The starting design was a 115-residue nanobody that sat with its CDR2 region along a strand of its target, the copper chaperone CopZ from Eubacteriales. All structures and effects on binding described here were predicted by computation, and none was measured.

Target sequence: MVEAKNSVSMSTRVGGLSDEGGKKEIEHNLMQVDGVQDVQVSLDEKKVTVNFDQTVISNDYILRTLNSLGYSPYIEY

Starting binder sequence: QLQLVESGGGLVQAGGSMRLSCAASRNVDYDTLGWHRQAPGKQRELVAKIHYGVEIYADSVKGRFTISRDNTKNTVYLQMNSLKVEDTAVYYCAATLDSTRETYWGQGTQVTVSS

Predicted structure:
């Protein structure tokens, strides 16, 4: 109840995601991050959804992780 | 400076839908746009925000609410579906400027969900 505001869902499209290998790489690396609670990757939508505890980690760290793996969330469409 | 004008609030039955709009007085393409809400006796809380294509939602609204923006109209939207009485609040539009890190707020629009 009271502290639900600590968990949020971040969703973004990413560039460079084309196959199951990329999907598995994203899932594996993000699930290793303290504070990440769940990761869903859609190859069809080129979209990554992350549930996380924002008192432990920020969306900026998640975005930087995606970018460093080669799956930039800042590609203009 | 930057003015934000909300519209679209009102009374709706539980299970219903409502769309909020917020028009900015100038270009906000590179800024973070969002919606917060404040229910009586509670602190203002984030509902959703968008920066470029990155969308962030409070867990309480995930799957029911969708944030979007139309850069040609300098407008951000909140589509609220499957509304619950718990969603009753004053909803505030917010813009955080990338250049100055200042946050500007609208005046708020009341959303009342009745059973």
């Amino acid at each position: 109840m009271v502290e639900a505001k600590n968990s949020v869902s971040m969703s973004t499209r990413v560039g460079g995601l084309s196959d199951e290998g990329g999907k598995k790489e994203i899932e594996h690396n993000l699930m290793q991050v303290d504070g990440v609670q769940d990761v869903q990757v859609s190859l069809d939508e080129k979209k990554v959804t992350v549930n996380f505890d924002q008192t432990v980690i920020s969306n900026d760290y998640i975005l930087r992780t995606l970018n460093s793996l080669g799956y930039s969330p800042y590609i203009e469409y | 400076q930057l003015q934000l004008v909300e519209s679209g609030g009102g009374l709706v039955q539980a299970g219903g839908s409502m769309r909020l709009s917020c028009a900015a007085s100038r270009n906000v393409d590179y800024d973070t746009l969002g919606w917060h809400r404040q229910a009586p006796g509670k602190q203002r809380e984030l509902v959703a925000k968008i920066h470029y294509g990155v969308e962030i939602y409070a867990d309480s609204v995930k799957g029911r609410f969708t944030i979007s923006r139309d850069n040609t109209k300098n407008t951000v939207y909140l589509q609220m579906n499957s509304l619950k009485v718990e969603d009753t609040a004053v909803y505030y539009c917010a813009a955080t400027l990338d250049s100055t890190r200042e946050t500007y707020w609208g005046q708020g629009t009341q959303v009342t969900v009745s059973s």

Residues are numbered sequentially along each chain, not by an antibody scheme. The binder's Glu55 and Tyr57 formed backbone hydrogen bonds with the backbone of the target's Ser11 and Ser9, respectively. Beside them, Val54 rested against target Met10 and Leu63, and Ile56 against target Val8, Met10 and Asn59, a largely nonpolar patch shared between the strand and a helix. In the binder's framework, Asp59 touched target Ser7, while Lys62 lay against target Ser9 and hydrogen-bonded to target Asn51.

## Mutant 1: positions 54 and 56

With glutamate in place of Val54 and valine in place of Ile56, the binder scored below the starting design. The mutant could not be placed reliably on the target. A charged side chain would plausibly be unwelcome against the target's nonpolar Met10 and Leu63, although this pair of swaps could not show how much each contributed.

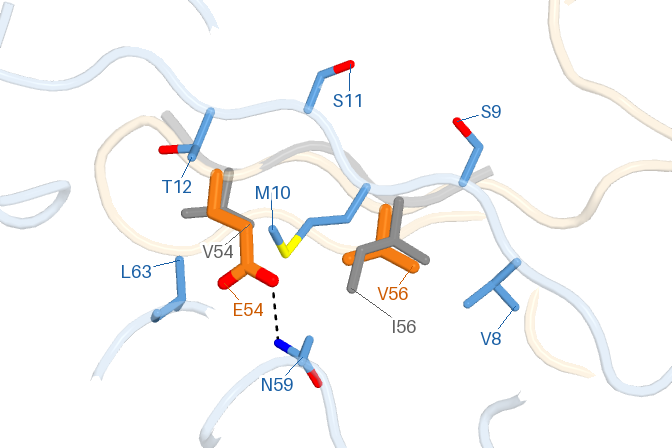
Glutamate in place of Val54 and valine in place of Ile56 near target Val8, Met10, Asn59 and Leu63, with old side chains gray, new ones orange and target residues blue. Throughout, dashed lines are the polar contacts of just the one model drawn; the text counts only contacts that most of the models share.

## Mutant 2: position 52

Glycine in place of Tyr52 scored above the starting design and became the running best. The tyrosine had made no consistent contact, and the glycine only brushed the target's terminal Glu76 and Tyr77. So faint a contact explains little, but shedding the ring may have relieved crowding or let the binder's loop bend more easily.

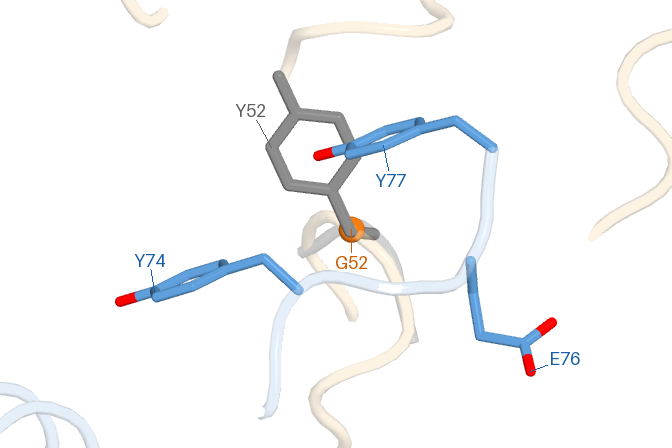
Glycine in place of Tyr52, with target Tyr74, Glu76 and Tyr77.

## Mutant 3: positions 52 and 56

Glutamine in place of Gly52, combined with valine in place of Ile56, scored below the running best. No dependable arrangement of the complex emerged, so new contacts could not be read. A side chain at position 52 may have cancelled the benefit of glycine, but the two swaps were not separated here.

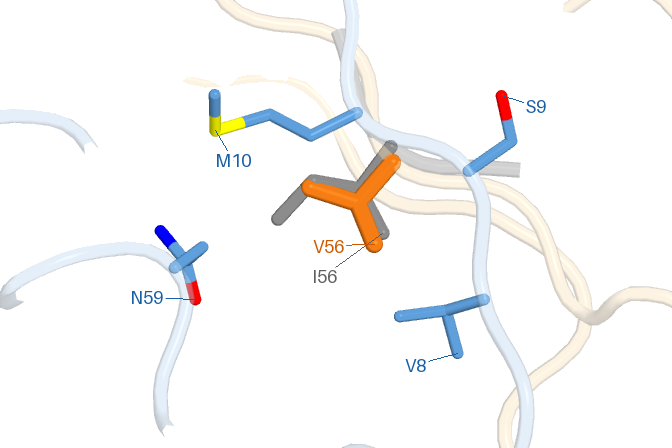
Valine in place of Ile56, with target Val8, Ser9, Met10 and Asn59.

## Mutant 4: positions 29 and 52

This mutant carried phenylalanine in place of Asp29, in CDR1, and tryptophan in place of Gly52, and it scored below the running best. Both old residues had grazed the target's Tyr77, whereas the mutant's position on the target was uncertain. The large rings may have been hard to accommodate near the end of the target chain, though neither could be blamed alone.

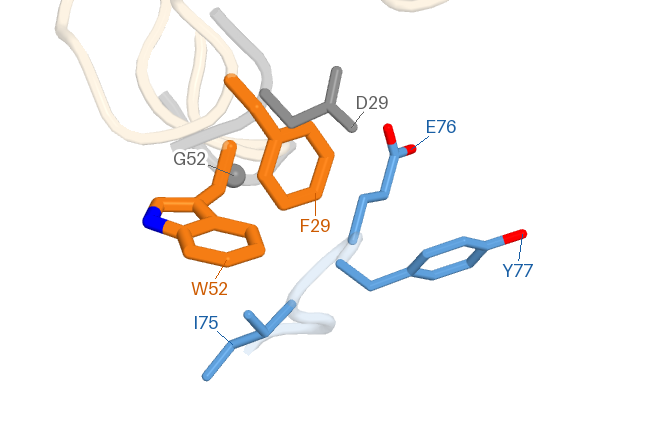
Tryptophan in place of Gly52 and phenylalanine in place of Asp29, with target Ile75, Glu76 and Tyr77.

## Mutant 5: position 55

Glutamine in place of Glu55 scored below the running best. The glutamate had been paired with target Ser11 through its backbone, and after the swap the binder had no well-defined placement. Glutamine offers the same backbone and nearly the same shape, without the charge, so the contacts did not explain the drop.

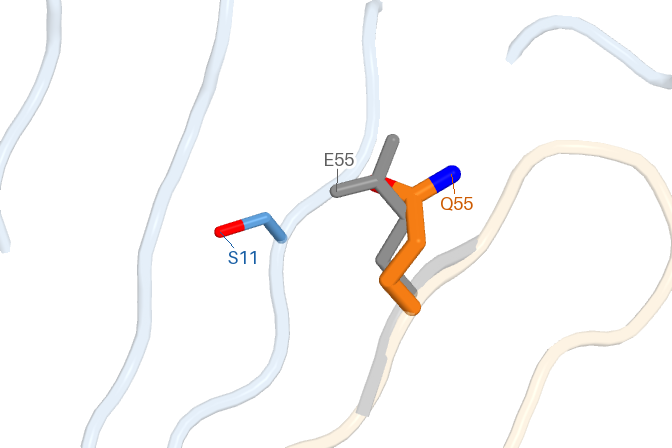
Glutamine in place of Glu55, beside target Ser11.

## Mutant 6: position 57

With tryptophan in place of Tyr57, the design scored far above the running best, and the swap was kept. The backbone hydrogen bond to target Ser9 remained, and the larger ring system now spread across target Ser9, Met10, Ser11 and Thr49. Short serine and threonine side chains leave a strand surface fairly open, which probably suited a broad, flat indole.

Other contacts shifted too. The binder's His51 came to rest against target Tyr77, and its Asp59 gained a hydrogen bond to target Asn51, while its Lys62 let go of target Ser9 and Asn51.

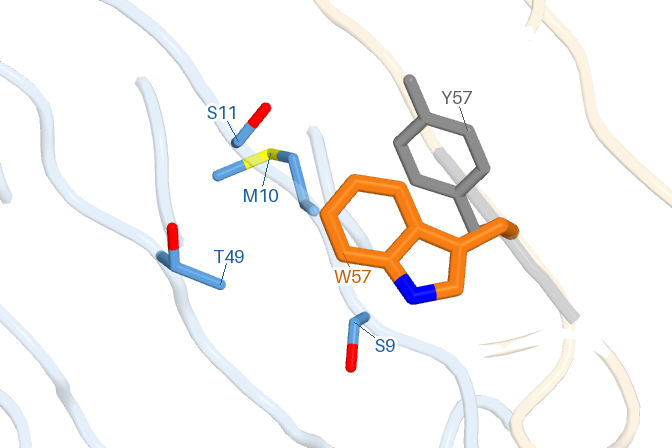
Tryptophan in place of Tyr57, with target Ser9, Met10, Ser11 and Thr49.

## Mutant 7: positions 30 and 56

Tryptophan in place of Tyr30 and serine in place of Ile56 together scored far below the running best. Either ring at CDR1 position 30 lay against target Tyr77, but the binder's His51 lost its contact there. Ser56 hydrogen-bonded to target Asn59, giving up the isoleucine's packing against target Val8, Met10 and Asn59. A small polar group was probably poor compensation for that nonpolar cover, although the swap at position 30 may also have cost something.

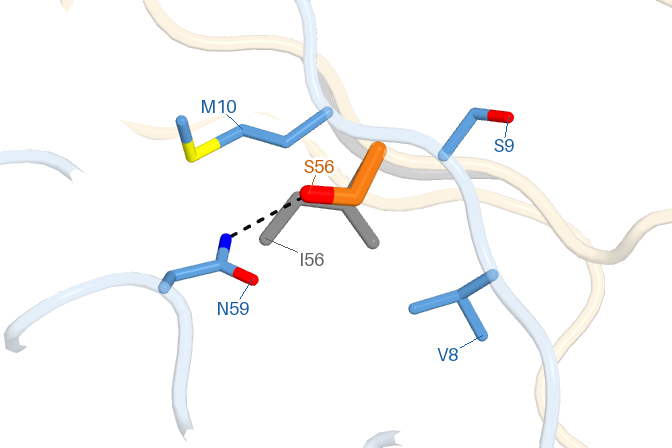
Serine in place of Ile56, with target Val8, Ser9, Met10 and Asn59.

## Mutant 8: positions 55 and 56

A mutant with phenylalanine in place of Glu55 and valine in place of Ile56 scored above the running best, and both swaps were carried forward. Phe55 preserved the backbone bond to target Ser11. Val56, one carbon smaller than isoleucine, still reached target Val8, Met10 and Asn59, and the binder's Lys49 gained a hydrogen bond to that asparagine. The smaller residue may have allowed a closer fit, but this mutant alone could not assign the credit.

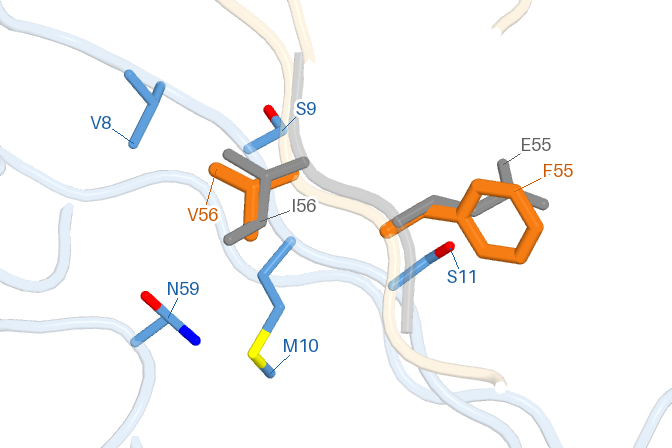
Valine in place of Ile56 and phenylalanine in place of Glu55, with target Val8, Met10, Ser11 and Asn59.

## Mutant 9: position 57

Glutamine in place of Trp57 scored below the running best. The backbone still bonded to target Ser9, but the packing across target Ser9, Met10, Ser11 and Thr49 disappeared. A narrow, flexible amide side chain apparently could not cover the surface that the indole had occupied.

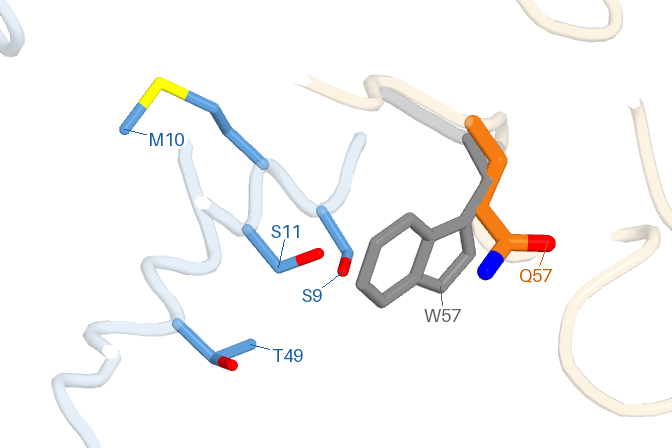
Glutamine in place of Trp57, with target Ser9, Met10, Ser11 and Thr49.

## Mutant 10: position 51

When alanine stood in place of His51, the binder scored far below the running best. In that design, the histidine both leaned against target Tyr77 and hydrogen-bonded to it, whereas alanine made no lasting contact. A methyl group supplies neither a ring face nor a polar atom, so the swap likely removed an anchor on the target's terminal residue.

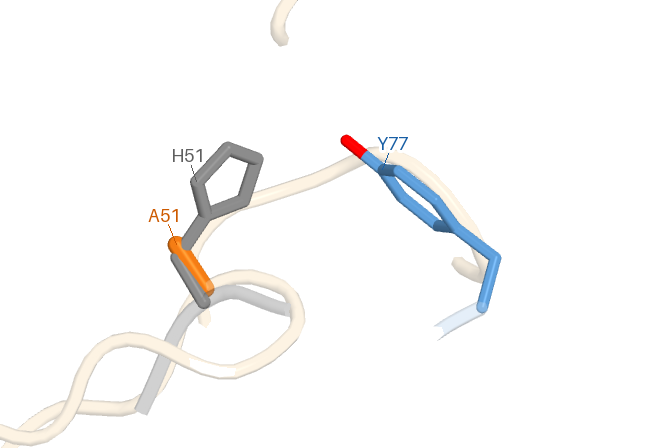
Alanine in place of His51, with target Tyr77.

## Mutant 11: position 54

Histidine in place of Val54 scored far below the running best. The histidine stayed against target Leu63, reached target Pro73 and Tyr74, and formed a hydrogen bond to target Thr12, but it lost the valine's contact with target Met10. The added contacts seem to have been worth less than a compact nonpolar fit against the methionine.

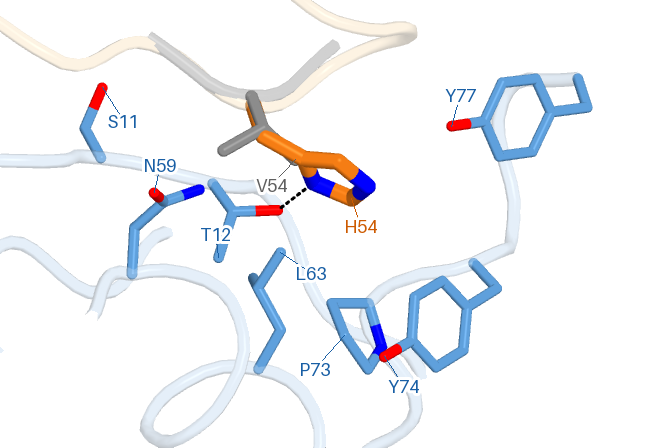
Histidine in place of Val54, with target residues including Thr12, Leu63, Pro73 and Tyr74.

## Mutant 12: position 55

Restoring glutamate in place of Phe55 gave a design that scored about level with the running best, which kept its phenylalanine. Both residues made the backbone bond to target Ser11, and the binder's Gly52 gained a backbone bond to target Glu76 without evident benefit. Because this mutant retained Val56, it pointed to the valine as the main source of the gain in mutant 8.

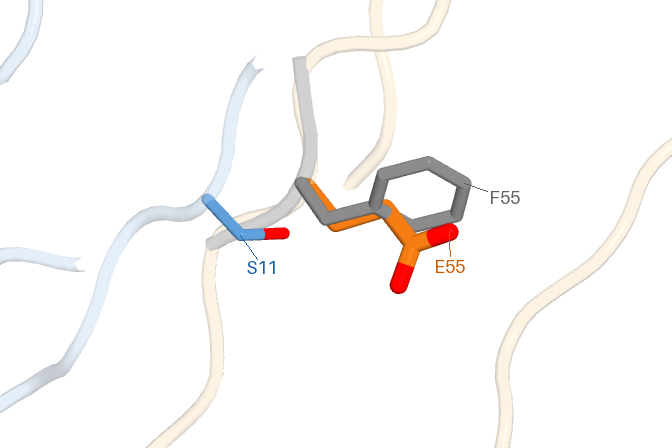
Glutamate in place of Phe55, beside target Ser11.

## Mutant 13: position 57

Returning to tyrosine in place of Trp57 produced a mutant that scored far below the running best. Tryptophan had covered target Ser9, Met10, Ser11 and Thr49, but with tyrosine the complex could not be modelled with confidence. Together with mutant 6, this suggested that an aromatic ring alone was insufficient and that the indole's size and shape mattered.

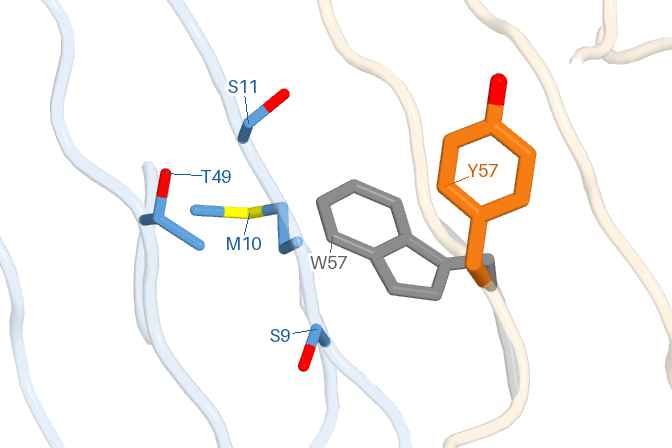
Tyrosine in place of Trp57, overlaid on the earlier design's pose, with target Ser9, Met10, Ser11 and Thr49.

## Mutant 14: positions 53 and 57

The pairing of leucine in place of Gly53 with serine in place of Trp57 scored far below the running best. Gly53 had skimmed target residues 11 to 13 and 74 to 76, and leucine settled against target Glu76. Ser57 kept only the backbone bond to target Ser9. Elsewhere, the binder's Asp59 met target Val8 and its Lys62 regained the hydrogen bond to target Asn51. Losing the indole probably outweighed these additions, though leucine may also have strained the loop.

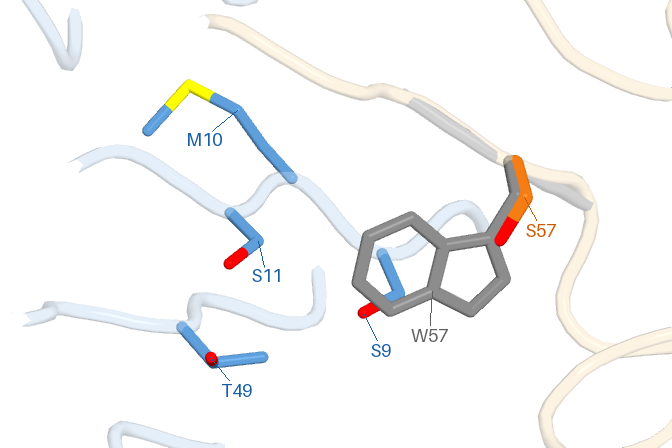
Serine in place of Trp57, with target Ser9, Met10, Ser11 and Thr49.

## Mutant 15: position 54

With phenylalanine in place of Val54, the design scored far below the running best. The ring maintained contact with target Met10 and Leu63 and extended to target Asn59, but the binder's Val56 lost touch with the methionine. Nonpolar character was apparently not enough, as a large residue here seemed to intrude on its neighbor's share of the patch.

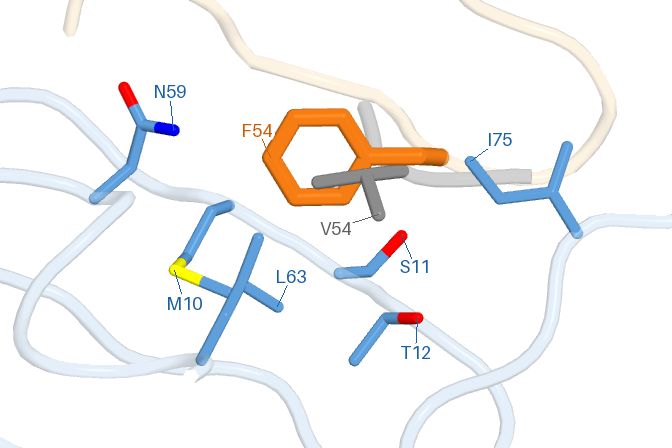
Phenylalanine in place of Val54, with target residues including Met10, Asn59 and Leu63.

## Mutant 16: position 51

Tyrosine in place of His51 scored below the running best. The histidine's packing and hydrogen bond with target Tyr77 gave way to glancing contacts with target Ile75 and Tyr77. Tyrosine also has a ring and a polar group, but its greater length probably kept it from reproducing the histidine's geometry.

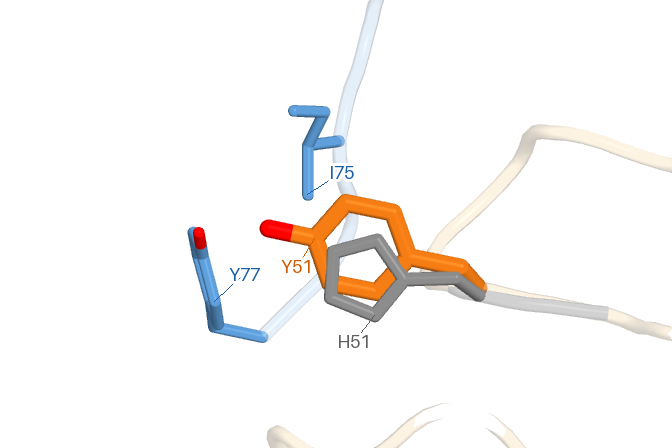
Tyrosine in place of His51, with target Ile75 and Tyr77.

## Mutant 17: position 29

Alanine in place of Asp29 scored much the same as the running best and was not adopted. Old and new residues alike made only marginal contact with target Tyr77. At the rim of the interface, the negative charge appeared to matter little.

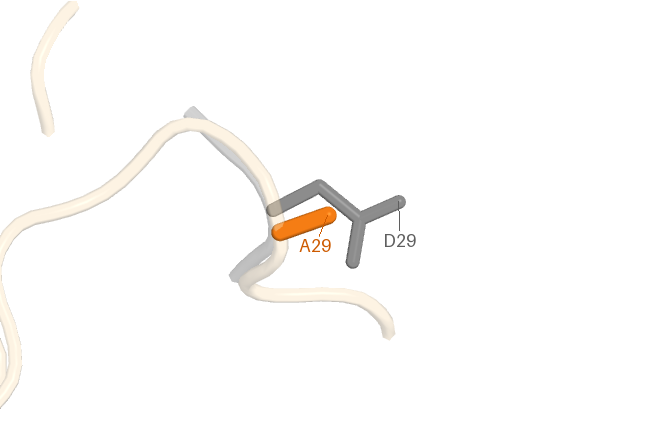
Alanine in place of Asp29, with no target residue near enough to be drawn.

## Mutant 18: position 56

Given leucine in place of Val56, the binder scored below the running best. Leucine still met target Met10 and Asn59 but no longer reached target Val8, and the binder's Lys49 lost its hydrogen bond to the asparagine. Valine and isoleucine branch next to the backbone, whereas leucine branches one carbon farther out, a shape that seemingly fitted this patch less well.

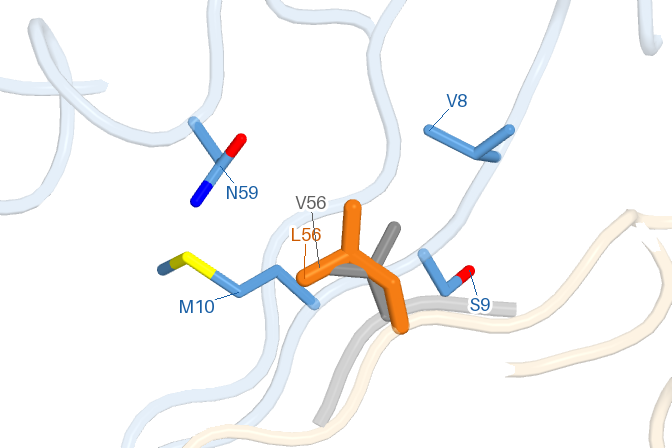
Leucine in place of Val56, with target Val8, Ser9, Met10 and Asn59.

## The resulting design and the target's preferences

The best design overall was mutant 8, with glycine in place of Tyr52, phenylalanine in place of Glu55, valine in place of Ile56 and tryptophan in place of Tyr57. It scored far above the starting design, and its interface was predicted with moderate confidence.

Final binder sequence: QLQLVESGGGLVQAGGSMRLSCAASRNVDYDTLGWHRQAPGKQRELVAKIHGGVFVWADSVKGRFTISRDNTKNTVYLQMNSLKVEDTAVYYCAATLDSTRETYWGQGTQVTVSS

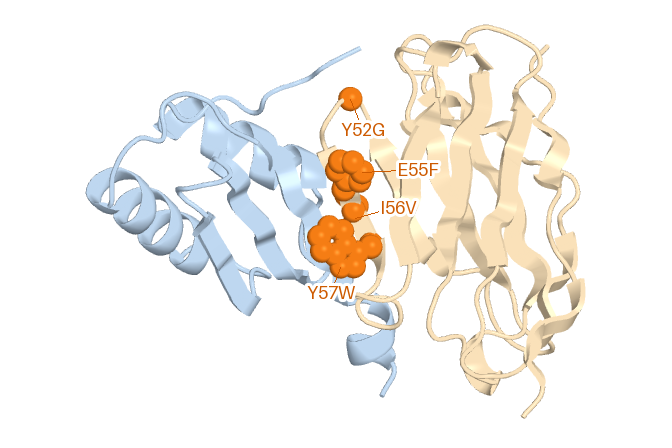
The whole final complex, with the target pale blue, the binder pale orange and the side chains that differ from the start shown as orange spheres.

The predictions favored a binder that paired its backbone with the target's strand, through positions 55, 57 and 59 opposite target Ser11, Ser9 and Ser7. Along that pairing, they favored tryptophan at 57 to cover the strand surface as far as target Thr49, and compact, branched, nonpolar valines at 54 and 56 to share the patch around target Met10. Histidine at 51 held target Tyr77, which the binder's Tyr30 also contacted, and glycine did best among the residues tried at 52. Hydrogen bonds from binder Lys49 to target Asn59 and from binder Asp59 to target Asn51 completed the modelled interface.

There was more freedom at binder position 29, which accepted aspartate or alanine, and at 55, where glutamate and phenylalanine were comparable, although glutamine fared worse in an earlier background. The choices to avoid, according to the predictions, were smaller residues at 57, bulky rings and probably charge at 54, leucine and probably serine at 56, and replacements at 51 that gave up the histidine's hold on target Tyr77.